Our starting design is a nanobody, modelled against a putative zinc ribbon domain-containing protein from bacteria. Every structure and outcome here is a computed prediction, plausible but not verified by measurement.

Here is the target: MDFCQSCGMPLENPGDHGTGSDGGIDNDYWCHCLVAGRFTEPDITMEEMIDKVVGYMENHADIPKGQARPMLVTFMPTLKRWKGEGYFPPTLKHKN

And here is the starting binder: EVQLVESGGGLVQAGGSLRLSCVASGINIRKNMIAWYRQPPGNERDWVATIVRSLPIIADSVKGRFTVSRDNAKNTLYLQMNSLEPEDTATYYCWDFYNQIWGQGTLVTVSS

Computed backbone of the complex, before any changes:
């Protein structure tokens, strides 16, 4: 995956990736979202995550105030964490 | 170094169609999130559409009339605009979410 399935952060380098329950690199989540197979903020709601990401973008992005939220409200529900898929530990290495 | 260049704007009558292009350089459009925004005269920029990997997401205001697509070989994002209305008149921009870079925009004027 090219984007964190919790917050949308780009996963460009191996160090950006979170870690699974087996300690290995997770392909779906950012290193600040998934550690050892557990979400760092397990109780955060999707709406709270949207608020956090909007706040981050408004402080660090060249985007007009209020223009990140409509996109994120539409985008965030498409991510695995928020559409009910969440995190699943690795089961088999040689899956078809 | 990162550049986004929009094209395809122009004057079109209400009910017409236009296809806008956003050509990217210095980034791989497949691995980035690039969105379409528009700025109506005298107003703020509004989000229109984006494609995330292969999933298009479209603003409610244009859903059913606009579609977004990507050609990875040409490193280009497209916005297909159908059933255009005068309120669609705006300068259309593409924006790279993660690099925080805007294109220069392309003007679309929809006449009644």

Numbering runs sequentially along each chain, not by an antibody scheme. The binder's Met33, Trp47, Val52, Leu55 and Ile57 cover a largely hydrophobic helix face around target Met71 and Phe75. CDR3 reaches target Pro10, Met57 and Ile63, while binder Arg53 forms a salt bridge with target Asp2. Each round mutates the current lead, meaning the best design so far.

## Round 1: Lys31Gly/Leu55Trp

Lys31 in CDR1 has no steady partner, and Leu55 in CDR2 rests on target Thr78. With both mutated, the prediction is weaker binding than the starting design. No reliable pose emerges, so contacts cannot tell us which mutation is responsible.

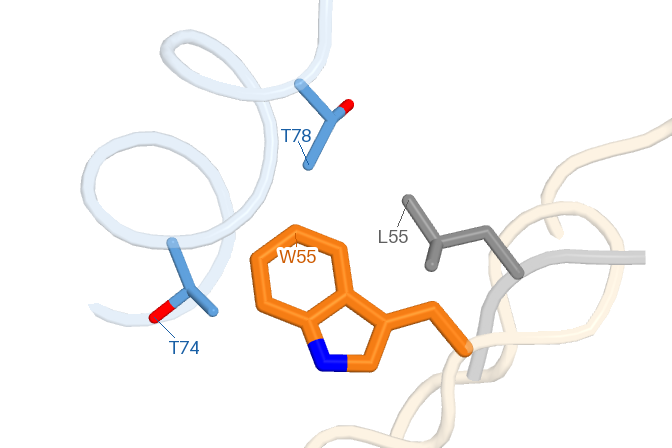
Leu55Trp near target Thr74 and Thr78, with the old side chain gray, the new one orange and target residues blue. In every panel, a dashed line is a polar contact in that particular model; the text counts only contacts that most of the models share.

## Round 2: Ile57Trp/Trp95Asn/Phe97Leu

Ile57 in CDR2 lies against target Thr74 and Phe75; in CDR3, Trp95 meets target Ile63 and Phe97 meets target Met57. Carrying these mutations, the binder is impaired in predicted binding. Its placement becomes uncertain, perhaps because several hydrophobic contacts are reshaped at once.

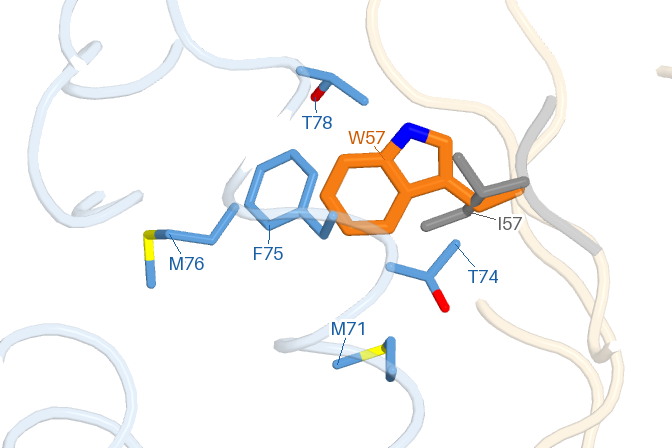
Ile57Trp, laid onto the earlier pose, near target Thr74 and Phe75.

## Round 3: Ile57Glu

Now only the isoleucine over target Thr74 and Phe75 changes. In sum, a predicted setback. Again there is no dependable pose, but a carboxylate would probably pay dearly for shedding water beside a phenyl ring.

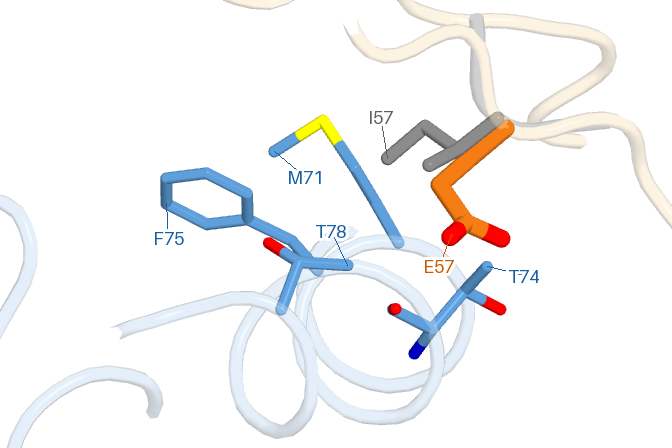
Ile57Glu, laid onto the earlier pose, near target Thr74 and Phe75.

## Round 4: Val52Ile/Gln100Gly

Val52 in CDR2 touches target Phe75. Gln100 in CDR3 contacts target Ala61 and hydrogen-bonds to the backbone on either side of it. The computed verdict is a gain, and this becomes the current lead.

Ile52 adds target Phe3, while Gly100 only grazes the target. Extra packing may outweigh the lost hydrogen bonds, or glycine may relax the loop; we cannot separate the two.

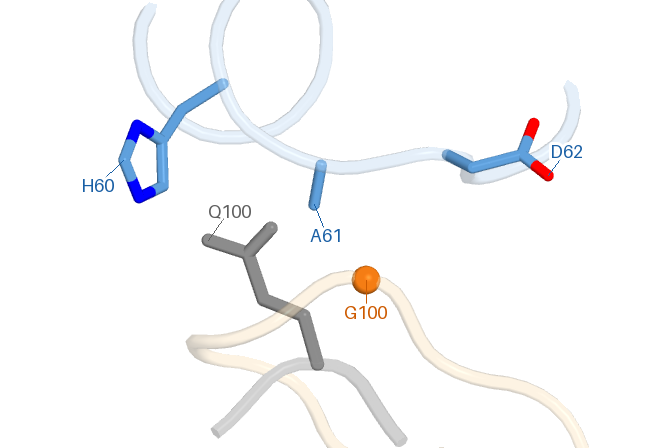
Gln100Gly beside target His60, Ala61 and Asp62.

## Round 5: Asn32Arg/Ile52Val/Arg53Gly

Asn32 in CDR1 brushes target Phe3, Ile52 contacts target Phe3 and Phe75, and Arg53 in CDR2 engages target Asp2 and Phe3. This combination is predicted to improve binding, and we carry it forward.

Arg32 forms a salt bridge with target Glu12, and the restored Val52 keeps both phenylalanines. Gly53 releases target Asp2, but binder Arg30 takes over that pairing. CDR3 gains packing, though binder Arg45 loses a hydrogen bond. Engaging both acidic residues plausibly helps, but no mutation is isolated.

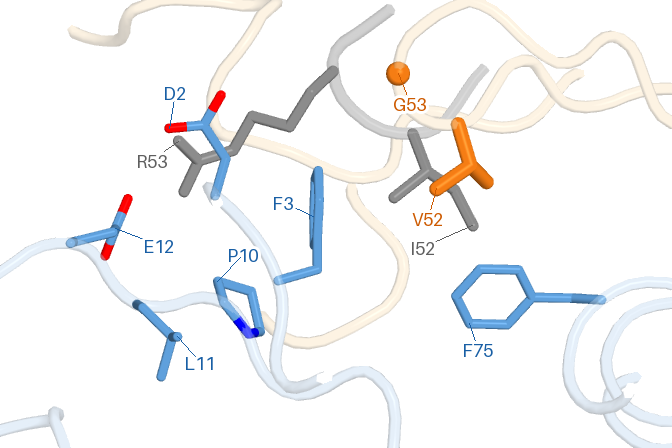
Ile52Val and Arg53Gly near target Asp2, Phe3 and Phe75.

## Round 6: Thr50Phe

Thr50 in CDR2 sits against target Met71. It seems from the model that this variant binds less strongly than the current lead. The ring adds target Phe75, but binder Met33 and Phe97 both lose target Met71, suggesting that it crowds out its neighbours.

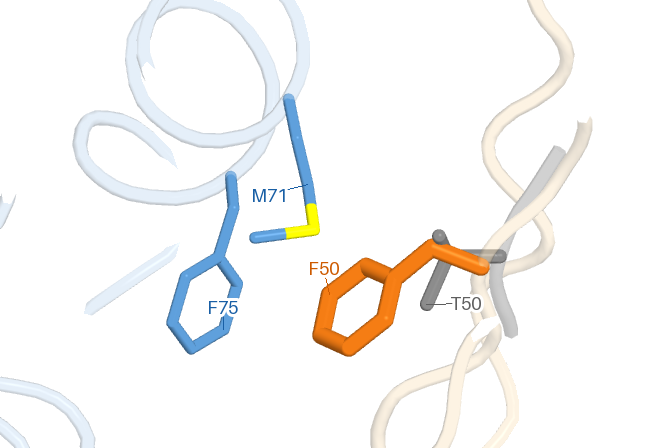
Thr50Phe beside target Met71 and Phe75.

## Round 7: Ile58Tyr

Ile58 in CDR2 makes no consistent contact. With tyrosine, the prediction is improved binding, so the mutation joins the current lead. Tyr58 only skims target Thr74, and the contacts do not really explain the gain.

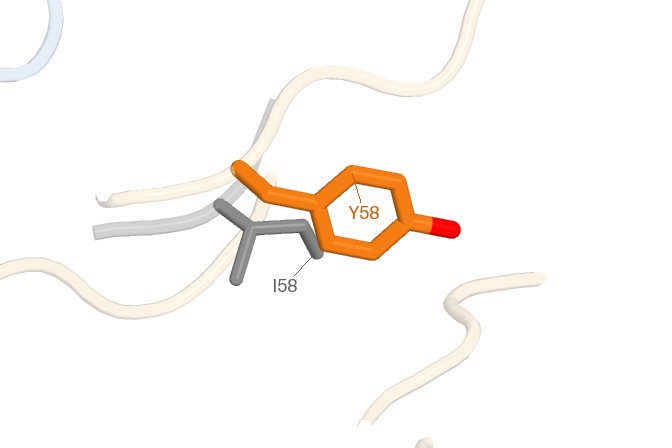
Ile58Tyr, with no target residue close enough to draw.

## Round 8: Arg30Asn/Gly53Pro

Arg30 in CDR1 pairs with target Asp2, and Gly53 lightly touches target Phe3. With these mutations, the binder is expected to bind less well than the current lead.

Pro53 meets both target residues, but the salt bridge disappears and binder Arg32, Val52 and Leu55 lose some packing. The missing charge or a stiffened CDR2 could be responsible.

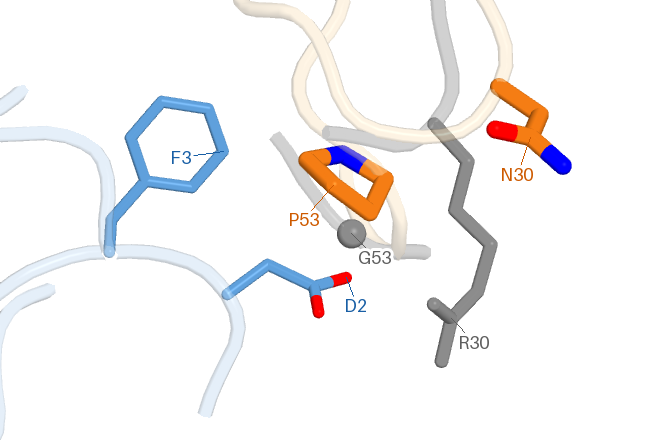
Gly53Pro and Arg30Asn near target Asp2 and Phe3.

## Round 9: Phe97Met

Phe97 nestles among target Met57, Ala68, Met71 and Leu72. The modelled result amounts to a neutral change, so phenylalanine stays. Met97 keeps only the methionines, while binder Trp95 gains a hydrogen bond to the backbone of target Ala61, which may offset the lost packing.

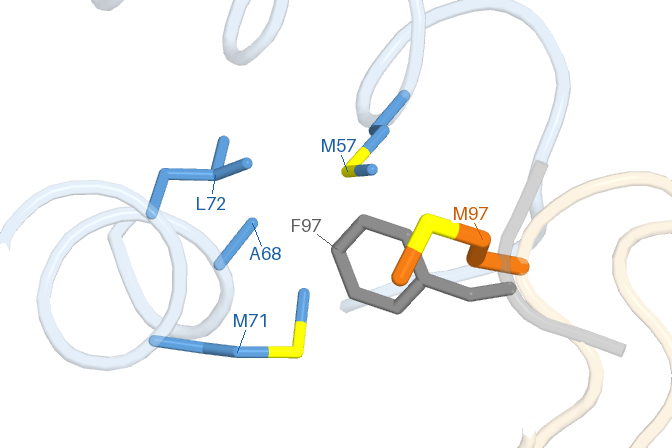
Phe97Met among target Met57, Ala68, Met71 and Leu72.

## Round 10: Val52Phe

Val52 lies against target Phe3 and Phe75. The predicted verdict is a loss. Phe52 keeps both and even reaches target Leu79, so lost contacts are not the explanation; the ring may simply be too bulky to sit comfortably.

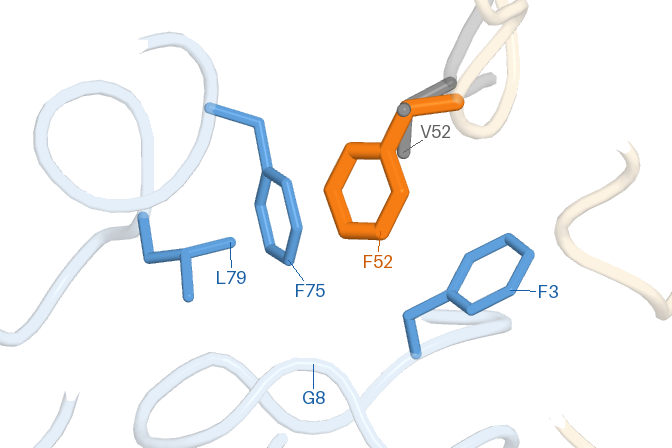
Val52Phe near target Phe3, Phe75 and Leu79.

## Round 11: Trp95Tyr

Trp95 leans on target Met57 and Ile63. Tyrosine is expected to improve binding by a large margin, and it enters the current lead. Tyr95 preserves that packing and hydrogen-bonds to the backbone of target Ala61. The smaller ring likely positions its hydroxyl well while still covering the hydrophobic surface.

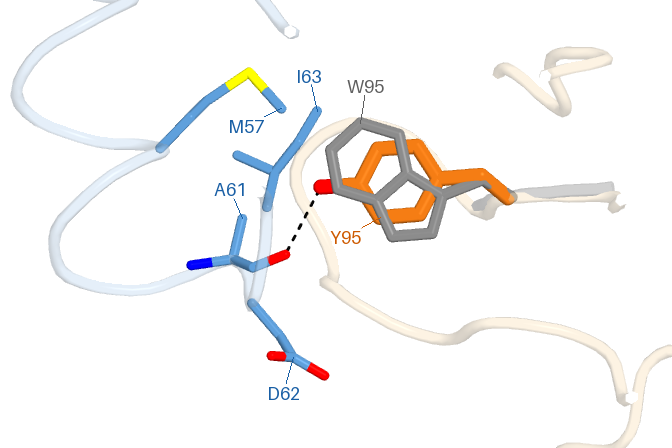
Trp95Tyr beside target Met57, Ala61 and Ile63.

## Round 12: Phe97Met/Tyr98Gln

Phe97 occupies the patch around target Met57 and Met71. Its neighbour Tyr98 covers target Gly8, Met9, Pro10 and Val53, and hydrogen-bonds to the backbone of target Cys7. In the model, this variant seems to bind far less strongly than the current lead.

Gln98 keeps only target Pro10 and finds a hydrogen bond to target Glu12. Met97 holds just the methionines, and Tyr95 loses its hydrogen bond. Since Phe97Met was neutral earlier, suspicion falls on Tyr98Gln.

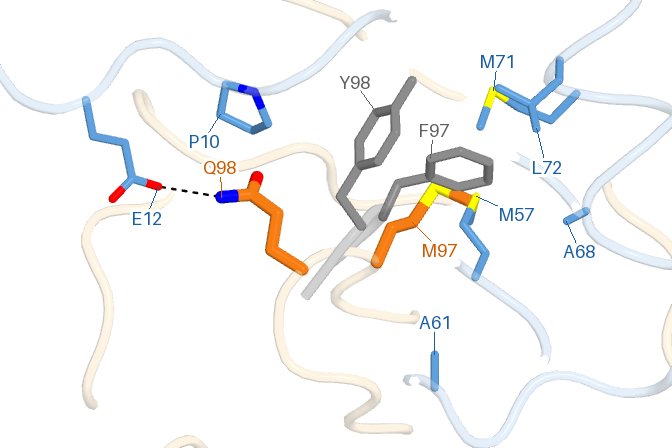
Tyr98Gln and Phe97Met near target Pro10, Glu12, Met57 and Met71.

## Round 13: Arg32Asn/Phe97Leu

Arg32 pairs with target Glu12, and Phe97 fills its hydrophobic patch. The prediction is greatly weakened binding. The salt bridge goes, Leu97 misses target Ala68 and Leu72, and binder Tyr95 and Tyr98 lose their existing backbone hydrogen bonds. Lost charge and a looser CDR3 could both contribute.

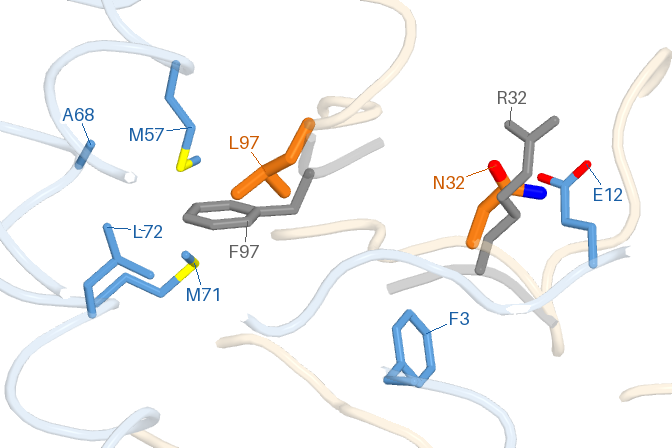
Phe97Leu and Arg32Asn near target Glu12, Met57 and Met71.

## Round 14: Met33Phe/Ser54Asp

Met33 in CDR1 tucks among target Phe3, Met71 and Phe75, while Ser54 in CDR2 has no steady partner. Carrying both mutations, the binder is severely impaired in predicted binding.

Phe33 keeps the same partners and Asp54 finds none, but binder Thr50, Tyr95 and Tyr98 lose contacts. The ring may be shifting the interface, although the added charge could also matter.

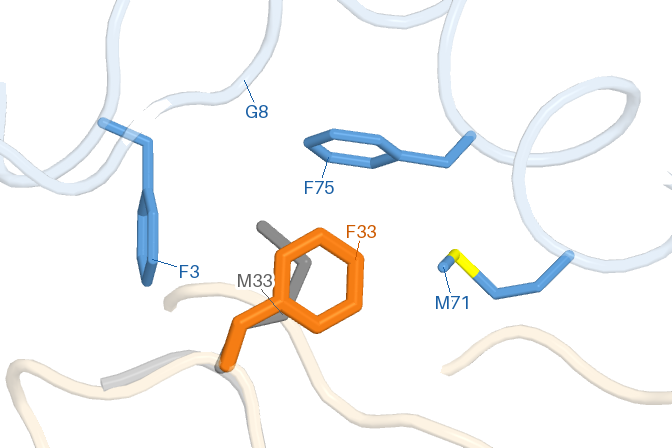
Met33Phe among target Phe3, Met71 and Phe75.

## Round 15: Met33Phe/Tyr98Gln

Here we change that same methionine together with the tyrosine lying along target Cys7 to Pro10. Overall, a large predicted setback. Phe33 retains its partners, Gln98 holds only target Pro10, and Tyr95 loses target Met57 and its hydrogen bond. Either mutation could be unsettling CDR3.

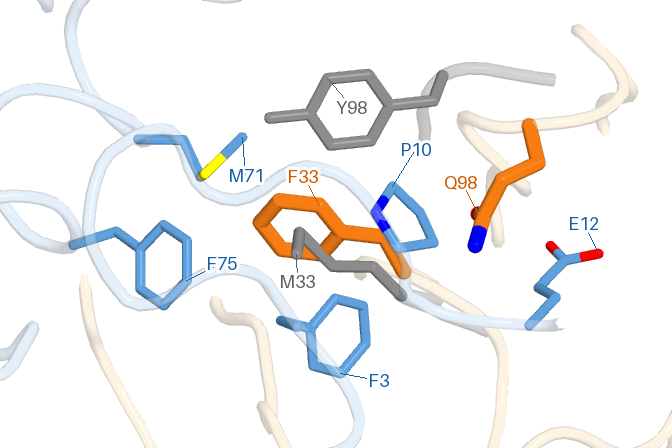
Tyr98Gln and Met33Phe near target Phe3, Pro10 and Met71, with the old binder laid onto the new pose.

## Round 16: Lys31Arg/Ile57Leu

Lys31 now rests against target Glu12, and Ile57 still covers target Thr74 and Phe75. The computed verdict is neutral, so neither mutation is kept.

Leu57 makes the same contacts, suggesting that a similar aliphatic side chain serves. Arg31 adds backbone hydrogen bonds and a salt bridge to target Asp2, perhaps worth little because binder Arg30 already pairs with that residue.

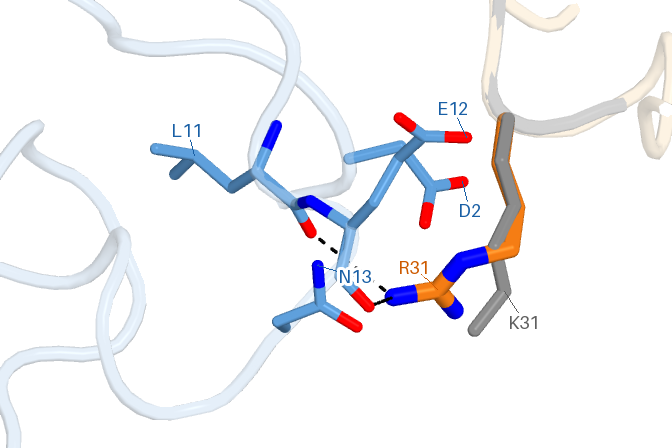
Lys31Arg near target Asp2, Leu11 and Glu12.

## Round 17: Met33Phe

This time the methionine among target Phe3, Met71 and Phe75 changes alone. The mutation is predicted to impair binding severely, with no help needed from Ser54Asp or Tyr98Gln. Phe33 touches the same residues, but binder Thr50 loses target Met71. A flexible chain presumably fits this space where a rigid ring cannot.

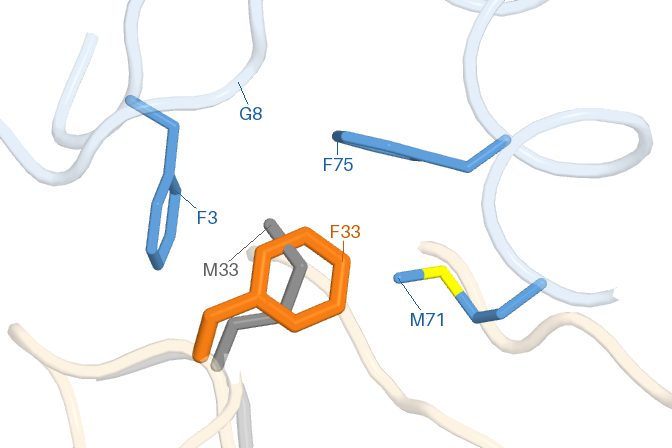
Met33Phe beside target Phe3, Gly8, Met71 and Phe75.

## Round 18: Tyr98Gln

Now we isolate the tyrosine on the target's Cys7 to Pro10 loop. The modelled variant appears to bind far less strongly than the current lead. Gln98 retains only target Pro10, and Tyr95 again loses its hydrogen bond. Glutamine likely lacks the broad face and reach needed to hold this loop and steady CDR3.

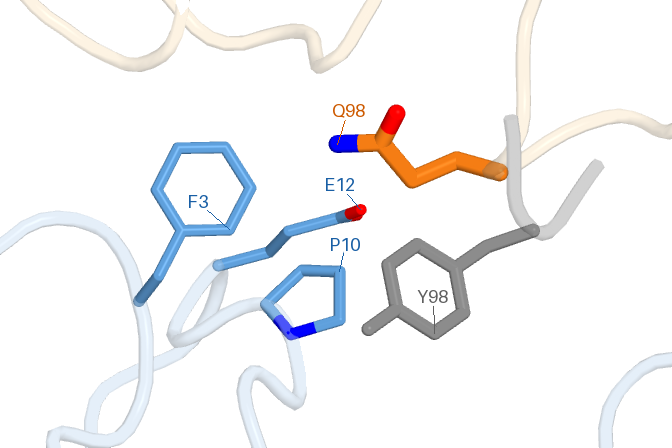
Tyr98Gln near target Phe3, Pro10 and Glu12, with the old binder laid onto the new pose.

## Round 19: Asn99Asp

Asn99 in CDR3 only brushes target Pro10. For aspartate, the prediction is much weaker binding. Asp99 has no steady contact, and binder Thr50, Tyr95 and Phe97 each lose some packing. Its own contacts explain little; the charge may disturb the loop or be repelled by acidic target residues.

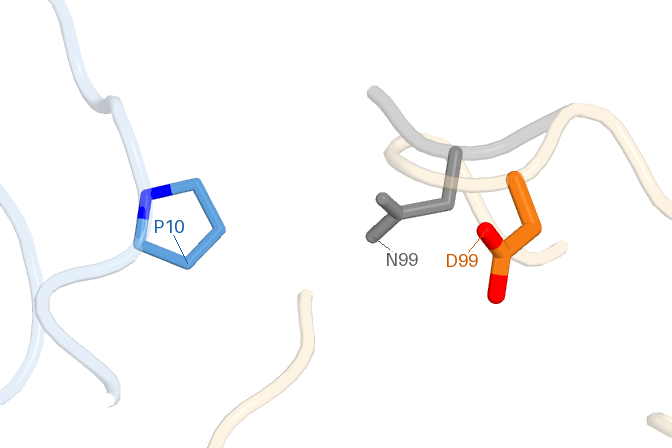
Asn99Asp near target Pro10.

## What this target wants

The best design is the one from round 11, carrying Asn32Arg/Arg53Gly/Ile58Tyr/Trp95Tyr/Gln100Gly. It is predicted to bind far better than the start, with a confidently modelled interface.

Here is its sequence: EVQLVESGGGLVQAGGSLRLSCVASGINIRKRMIAWYRQPPGNERDWVATIVGSLPIYADSVKGRFTVSRDNAKNTLYLQMNSLEPEDTATYYCYDFYNGIWGQGTLVTVSS

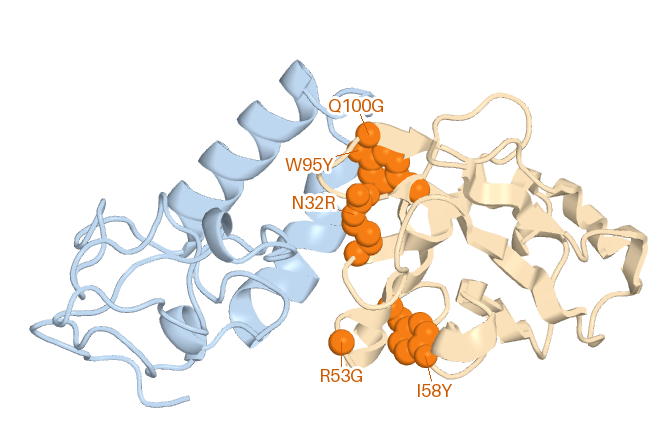
The final complex, with the target pale blue, the binder pale orange and side chains that differ from the start as orange spheres.

The predictions favor modestly sized side chains against target Phe3, Met71 and Phe75: on the binder, methionine at 33, threonine at 50, valine or isoleucine at 52, and isoleucine or leucine at 57. Framework Tyr37, Trp47 and Trp102 also contact the target, but remain untested.

In CDR3, they favor tyrosines at 95 and 98, each combining packing with a hydrogen bond to the target's backbone, and phenylalanine or methionine at 97. Binder arginines at 30 and 32 complement target Asp2 and Glu12, though that evidence comes from combined mutations. Tyrosine at 58 is preferred for reasons that remain unclear.

The predictions argue against phenylalanine at binder positions 33, 50 and 52, acidic residues at 57 and 99, and glutamine at 98. A side chain that touches more of this target is not necessarily favored, especially when its neighbours lose contacts in return.